Engineer: The target is a bacterial HD/PDEase domain-containing protein: MSSKITFDDIKDSKEIQTYIKQADASLKALGFTEHSFAHVTKCAEEAGKLLQELGYSDHEIELVKIAAYMHDIGNVINRVNHAQSGAVMAFRILDKMGMEPEDTAAIITAIGNHDEKAAFPVNAVAAAVIIADKTDVRRSRVRNKATIYTDIHDRVNYAVEKAGLKLNKDEKTLTLHLSIDTGICPVMEYFEIFMDRMLLCRKAADFFGLAFKLNINGTALL

The starting design is a 91-residue minibinder: GLRAMIRAAQANDRAPNGLPPAERLAVLILLVDMAREDPNVTRRQLEAIADLLRRLRARIRRAGDRSDKAQMMLDIINNLLRALDEMKRRQ

Structure prediction before any mutation:
Amino acid sequence: MSSKITFDDIKDSKEIQTYIKQADASLKALGFTEHSFAHVTKCAEEAGKLLQELGYSDHEIELVKIAAYMHDIGNVINRVNHAQSGAVMAFRILDKMGMEPEDTAAIITAIGNHDEKAAFPVNAVAAAVIIADKTDVRRSRVRNKATIYTDIHDRVNYAVEKAGLKLNKDEKTLTLHLSIDTGICPVMEYFEIFMDRMLLCRKAADFFGLAFKLNINGTALL
Amino acid sequence: GLRAMIRAAQANDRAPNGLPPAERLAVLILLVDMAREDPNVTRRQLEAIADLLRRLRARIRRAGDRSDKAQMMLDIINNLLRALDEMKRRQ
Repeated sequence: MSSKITFDDIKDSKEIQTYIKQADASLKALGFTEHSFAHVTKCAEEAGKLLQELGYSDHEIELVKIAAYMHDIGNVINRVNHAQSGAVMAFRILDKMGMEPEDTAAIITAIGNHDEKAAFPVNAVAAAVIIADKTDVRRSRVRNKATIYTDIHDRVNYAVEKAGLKLNKDEKTLTLHLSIDTGICPVMEYFEIFMDRMLLCRKAADFFGLAFKLNINGTALL
Repeated sequence: GLRAMIRAAQANDRAPNGLPPAERLAVLILLVDMAREDPNVTRRQLEAIADLLRRLRARIRRAGDRSDKAQMMLDIINNLLRALDEMKRRQ
């Protein structure tokens, strides 16, 4: 009997590593924030942790780690519609690796539904990928400090001193705790981008029956 | 400091071409943060920030915008007003 494709198999794939590396290189050339192995590894860890804490099966946890790890590979083609192109790339890669159709479908659904403009938390895997991706806000994502004067995404990430996501199962809350330096990021630009991300996190948390909460510098905003 | 920033926000609130609602809210979030960390904050300063929040809430409600983003701004304003009320009670 063949074994199931695991997250370790995905991380060890040179093909997938190449697409992640080249997707990040393309975005770097265009002046976008970091989308490297650090980002996708953190997304896989956070999405897996969320489903584990919510009591999902080990199999579903593996699927969400794979989906989170691969979610941005479409950027190798173009940032525009990268969720859709990434889903098709993931289909081709995973099918070639011999993954069962049901598992492949769950992963590509999550990848295809993760981008803000068309994103919807259609299932547990998709919802967890959305949350992990949209809450990865940290200073280390800024490639070049000089870009904080010209790129709003870099200004937002550079302002973040500390970030953490906390599930409280008894209260049915999912809280994003941020420590930010408001002197770095023009408040307006940060707030506009952040609001769109937080609205999507609220929708994804609602899938799990959780109220999404936001705490910034000790102040409860949501 | 906090006094100067409250004055700037009040001037912007009165200005005919002042900041849009989302930017005004972002400034007020900063003011609440600064007030919470300031050991010398006065009741008068806390009330000034609360007045600005209430006026912004009224502006958003008058616009009739029923979008999720507008509703999230109202939720944030209400939470900030509760935080300011708690801070005033500790005075």

How does it sit?

Analyst: Its second and fourth helices lie across a target helix carrying F191 and M195 and a strand carrying L221. All structures and binding effects here are computed predictions, not laboratory measurements. Each mutant is made from, and compared with, the best design so far, the template.

Engineer: Binder L80, in helix 4, rests on target L221. Would binding be better or worse after L80F?

Analyst: Far worse, by prediction. The mutant has no reliable pose, so I can only infer that a rigid ring is too bulky beside the strand.

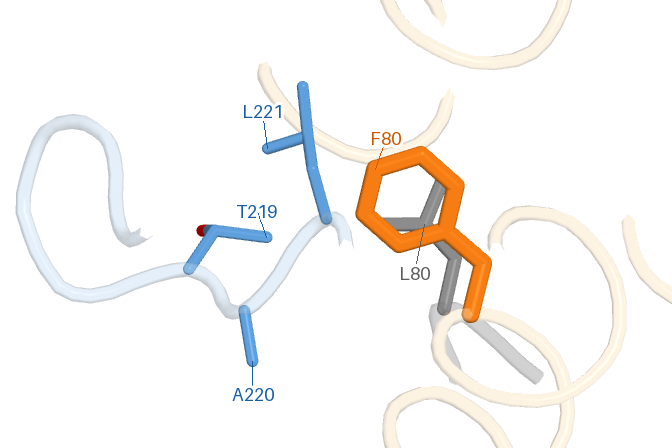
L80F near target T219, A220 and L221, with the old side chain gray, the new one orange and target residues blue. In every panel, a dashed line is a polar contact in that particular model; the text follows the consensus of the predictions, so the two can differ.

Engineer: In helix 2, binder L25 lies against target F191. Does L25K reduce the hold?

Analyst: Yes, the predicted hold is reduced. Lysine only grazes target M195, and binder I29 loses target L221. A charged tip is probably a poor partner for this nonpolar patch.

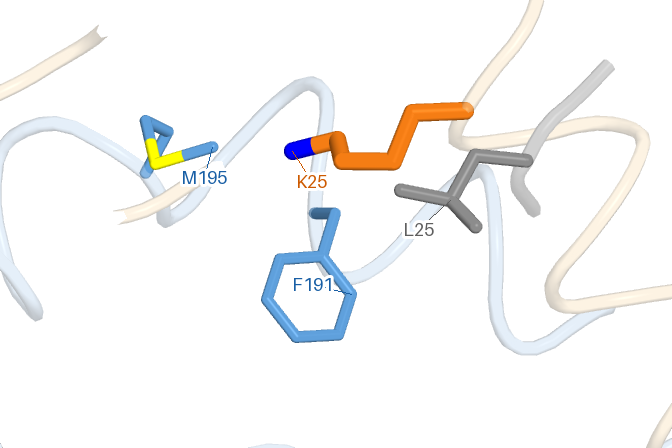
L25K with target F191 and M195.

Engineer: Binder D75, in helix 4, forms a salt bridge with target R202. Does D75Y outperform the template?

Analyst: No, it is predicted to underperform, and its placement is uncertain. Tyrosine lacks the negative charge, which suggests that the pairing matters, though added bulk could also hurt.

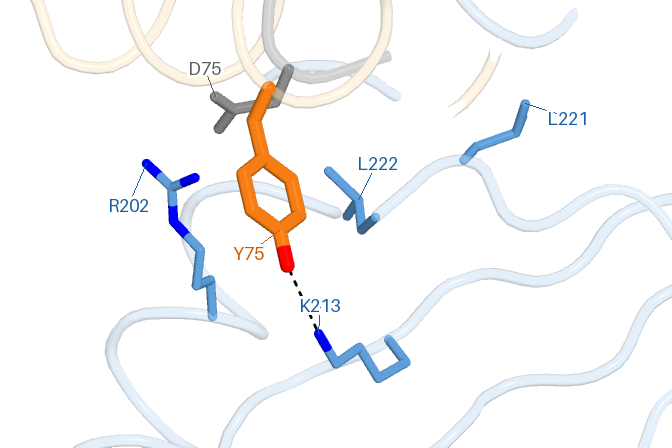
D75Y with target R202, K213, L221 and L222.

Engineer: Binder D33, in helix 2, just brushes target N217. Is D33R better, worse or the same?

Analyst: Worse, as modelled. Arginine reaches target T182 and N217, so it makes more contact, which leaves the decline unexplained.

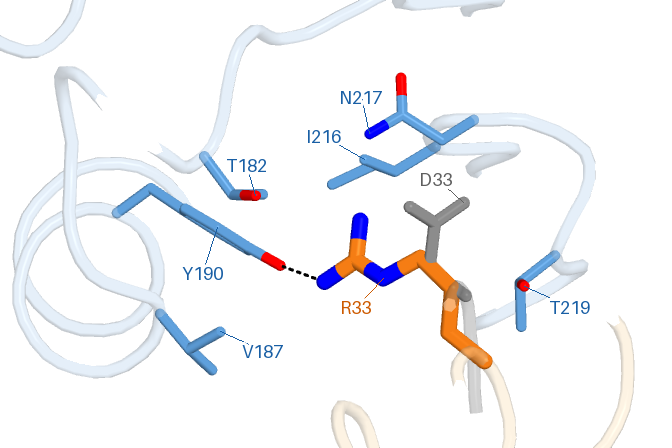
D33R with target T182, V187, Y190, I216, N217 and T219.

Engineer: Back at binder L25, against target F191, is L25F a stronger or weaker binder than the template?

Analyst: Weaker in the prediction, with no dependable pose. Since lysine also does worse, the site may need leucine's shape as well as its nonpolar character.

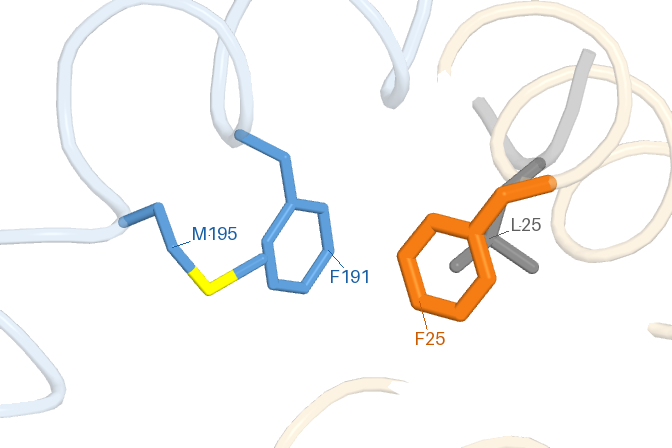
L25F with target F191 and M195.

Engineer: Consider A26G, where the binder's helix 2 meets target M188 and F191. Does it raise, lower or preserve binding?

Analyst: It raises predicted binding, and this mutant becomes the template. Glycine hardly reaches either residue, but binder A22 now meets target E192, binder E23 meets target E189, and binder D33 hydrogen-bonds to target N217. Glycine usually destabilizes a helix, yet losing the methyl may let this one settle more snugly.

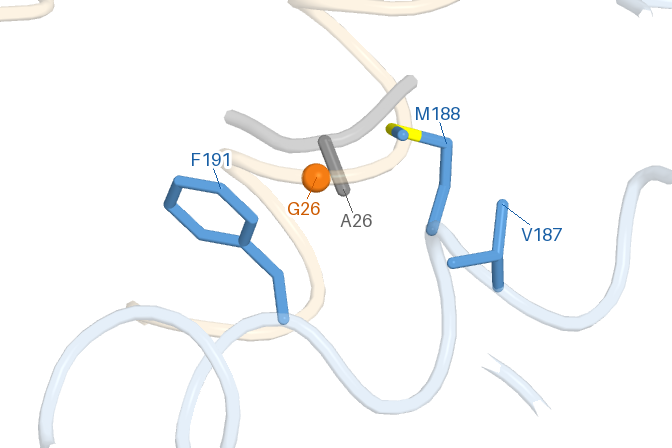
A26G with target V187, M188 and F191.

Engineer: Binder I76, in helix 4, sits among target F191, L221 and L222. Would binding be better or worse after I76F?

Analyst: Neither, it is expected to be similar, so I76 stays. The ring keeps those partners and adds target L214. There seems to be spare room, with little reward for filling it.

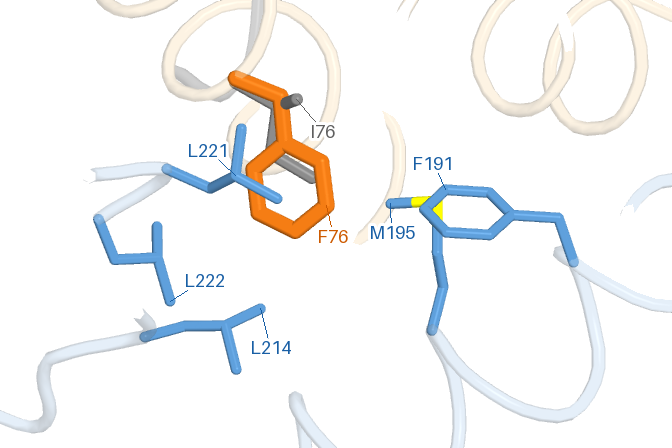
I76F with target F191, M195, L214, L221 and L222.

Engineer: Binder D68, also in helix 4, skims target L199 and K203. Does D68L loosen the hold?

Analyst: Yes, the modelled hold is looser. Leucine settles on target L199 while binder K69 loses its contact there. The swap may simply displace a useful neighbor.

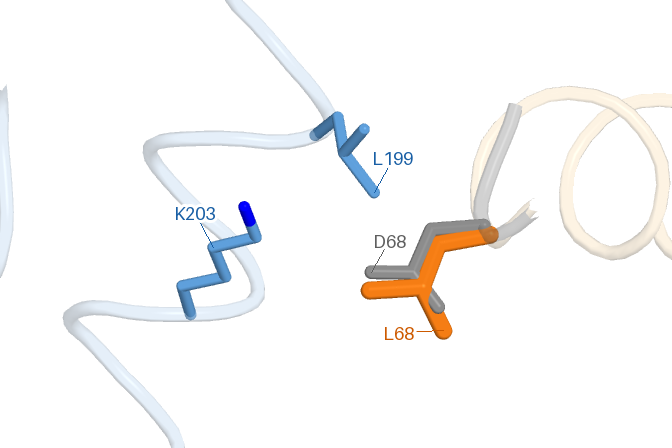
D68L with target L199 and K203.

Engineer: Farther along that helix, binder A83 lightly touches target T219. Does A83I outperform the template?

Analyst: No, it is predicted to bind far worse. Isoleucine only grazes target T219 and A220, but helix 2's contacts change. Binder I29 gains target V187, and binder D33 and R36 gain hydrogen bonds to target T219 and the G218 backbone. Meanwhile, binder A22, E23 and L25 lose target E192, E189 and F191, respectively. The bulk may tilt the binder away from the target helix.

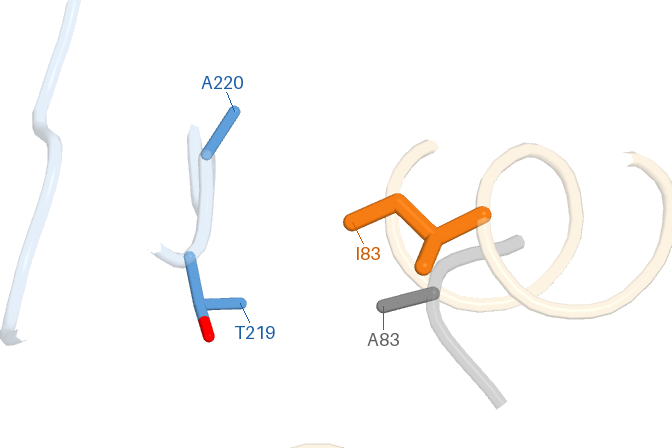
A83I with target T219 and A220.

Engineer: Binder M72, in helix 4, nestles among target M195, M198, L199, R202 and L222. Is M72L better, worse or the same?

Analyst: Worse, as computed. Leucine loses M198 and R202, although binder D68 gains target L199. Methionine's longer, flexible chain probably reaches where a branched one cannot.

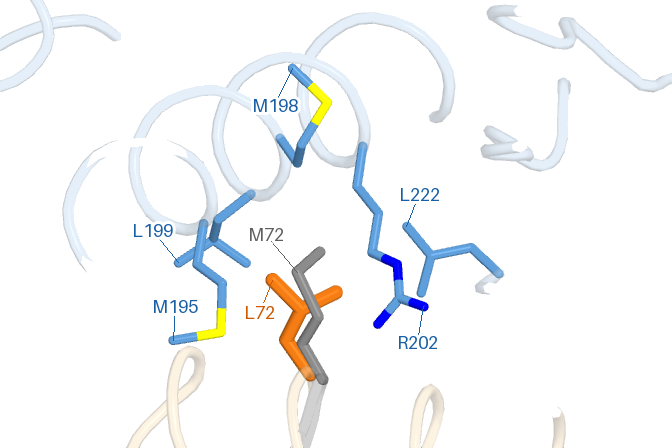
M72L with target M195, M198, L199, R202 and L222.

Engineer: In this template, binder D33 touches target T182 and hydrogen-bonds to target N217. Is D33L stronger or weaker?

Analyst: Far stronger by prediction, and it joins A26G in the template. Leucine lies against target I180 and I216. Binder M34 gains target T182, and binder R36 meets target G218, hydrogen-bonding to its backbone. Those isoleucines likely suit a nonpolar partner better than charged aspartate or arginine.

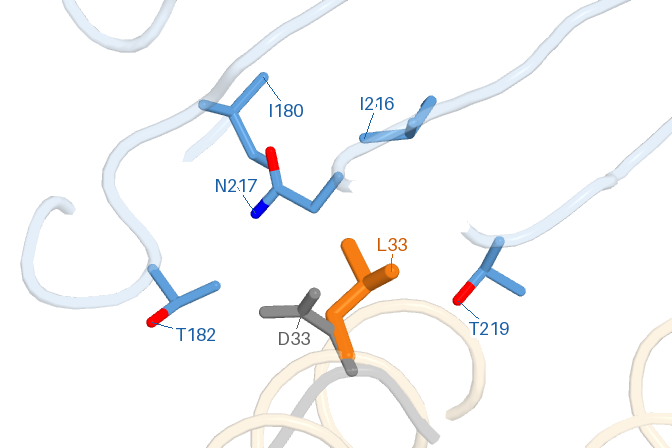
D33L with target I180, T182, I216, N217 and T219.

Engineer: Consider I76F on this new template, where binder I76 still touches target F191, L221 and L222. Does it raise, lower or preserve binding?

Analyst: It preserves predicted binding and is not carried forward. The ring adds target M195 and L214, but binder I29 loses target L221, and binder K69 loses packing against target E192. Binder E23 also comes near the like charge of E192. Gains and losses may cancel.

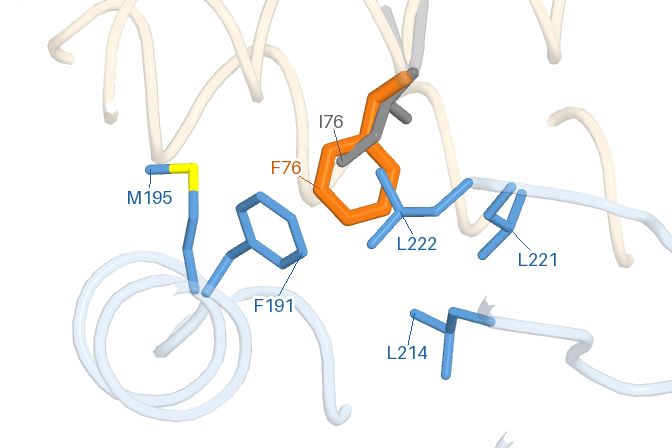
I76F with target F191, M195, L214, L221 and L222.

Engineer: Binder M5, in helix 1, has no lasting target contact. Would binding be better or worse after M5R?

Analyst: Neither, the prediction is similar, and M5 stays. Arginine finds no steady partner either, though binder L30 loses target M188. The position probably lies outside the interface.

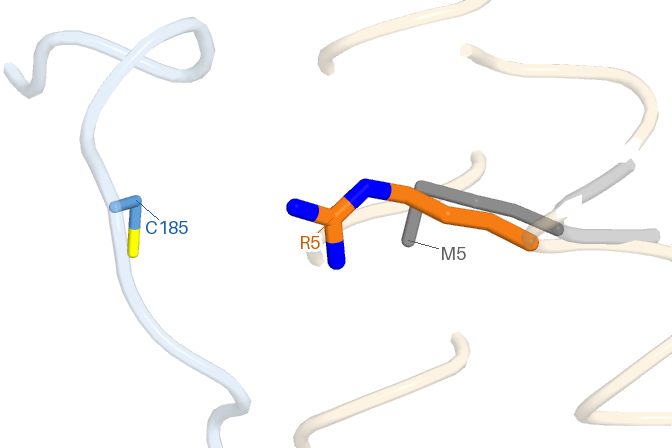
M5R with target C185.

Engineer: Binder L80 still rests on target L221. Does L80A reduce the hold?

Analyst: No, the predicted hold is about the same, and the template stands. Alanine scarcely reaches L221, binder I29 loses target F191, and binder K69 loses packing against target E192 and M195. Position 80 seems to tolerate shrinking better than enlargement, although L80F comes from a different template.

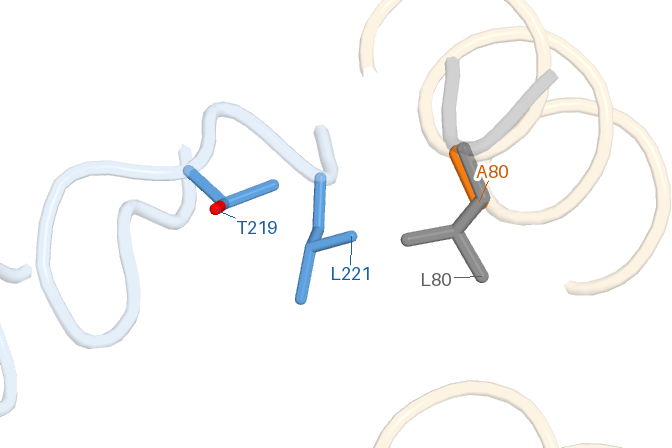
L80A with target T219 and L221.

Engineer: Binder E23, in helix 2, brushes target M188 and E189. Does E23H outperform the template?

Analyst: No, they are predicted to perform alike, so E23 stays. Histidine lies against target E189 and hydrogen-bonds to its backbone, while binder K69 loses packing against target E192. That may be an even trade.

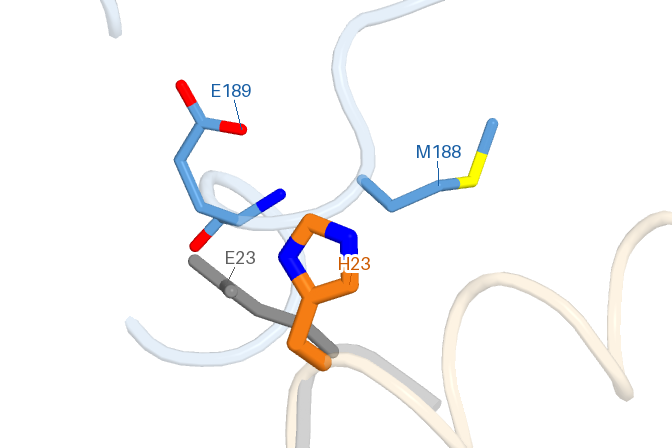
E23H with target M188 and E189.

Engineer: Which design ranks best overall?

Analyst: A26G+D33L, predicted to bind far better than the start, with a confidently modelled interface: GLRAMIRAAQANDRAPNGLPPAERLGVLILLVLMAREDPNVTRRQLEAIADLLRRLRARIRRAGDRSDKAQMMLDIINNLLRALDEMKRRQ

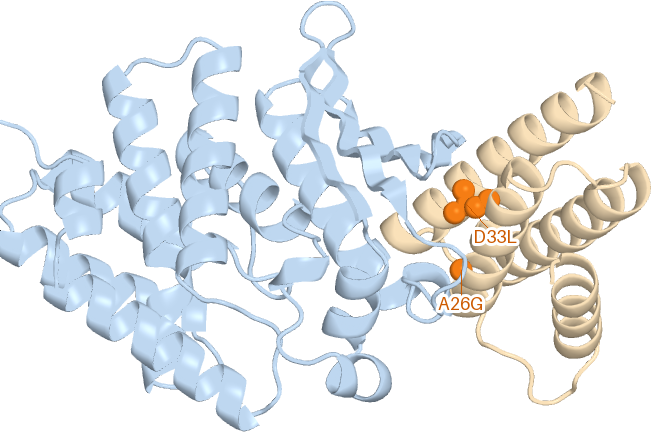
The whole final complex, with the target pale blue, the binder pale orange and A26G+D33L marked by orange spheres.

Engineer: What does this target want from a binder?

Analyst: The predictions favor a nonpolar core with polar edges. On binder helix 2, that means leucine at 33 against target I180 and I216, glycine at 26, and L25 and I29 over target F191. On helix 4, they favor flexible M72 between the target's helix and strand, and isoleucine or phenylalanine at 76 against target L221 and L222.

Around that core, binder D75 pairs with target R202, and binder K69 with target E192 and D196. Hydrogen bonds join binder R36 to target G218 and T219, binder E37 to target T182 and N217, and binder N79 to the target's L221 backbone. Of these polar positions, only 75 is tested by a swap.

The predictions disfavor a ring at binder position 80, extra bulk at 83, lysine or phenylalanine at 25, charge at 33, leucine at 68 or 72, and tyrosine at 75. They favor side chains that fit while leaving the contacts of both helices intact.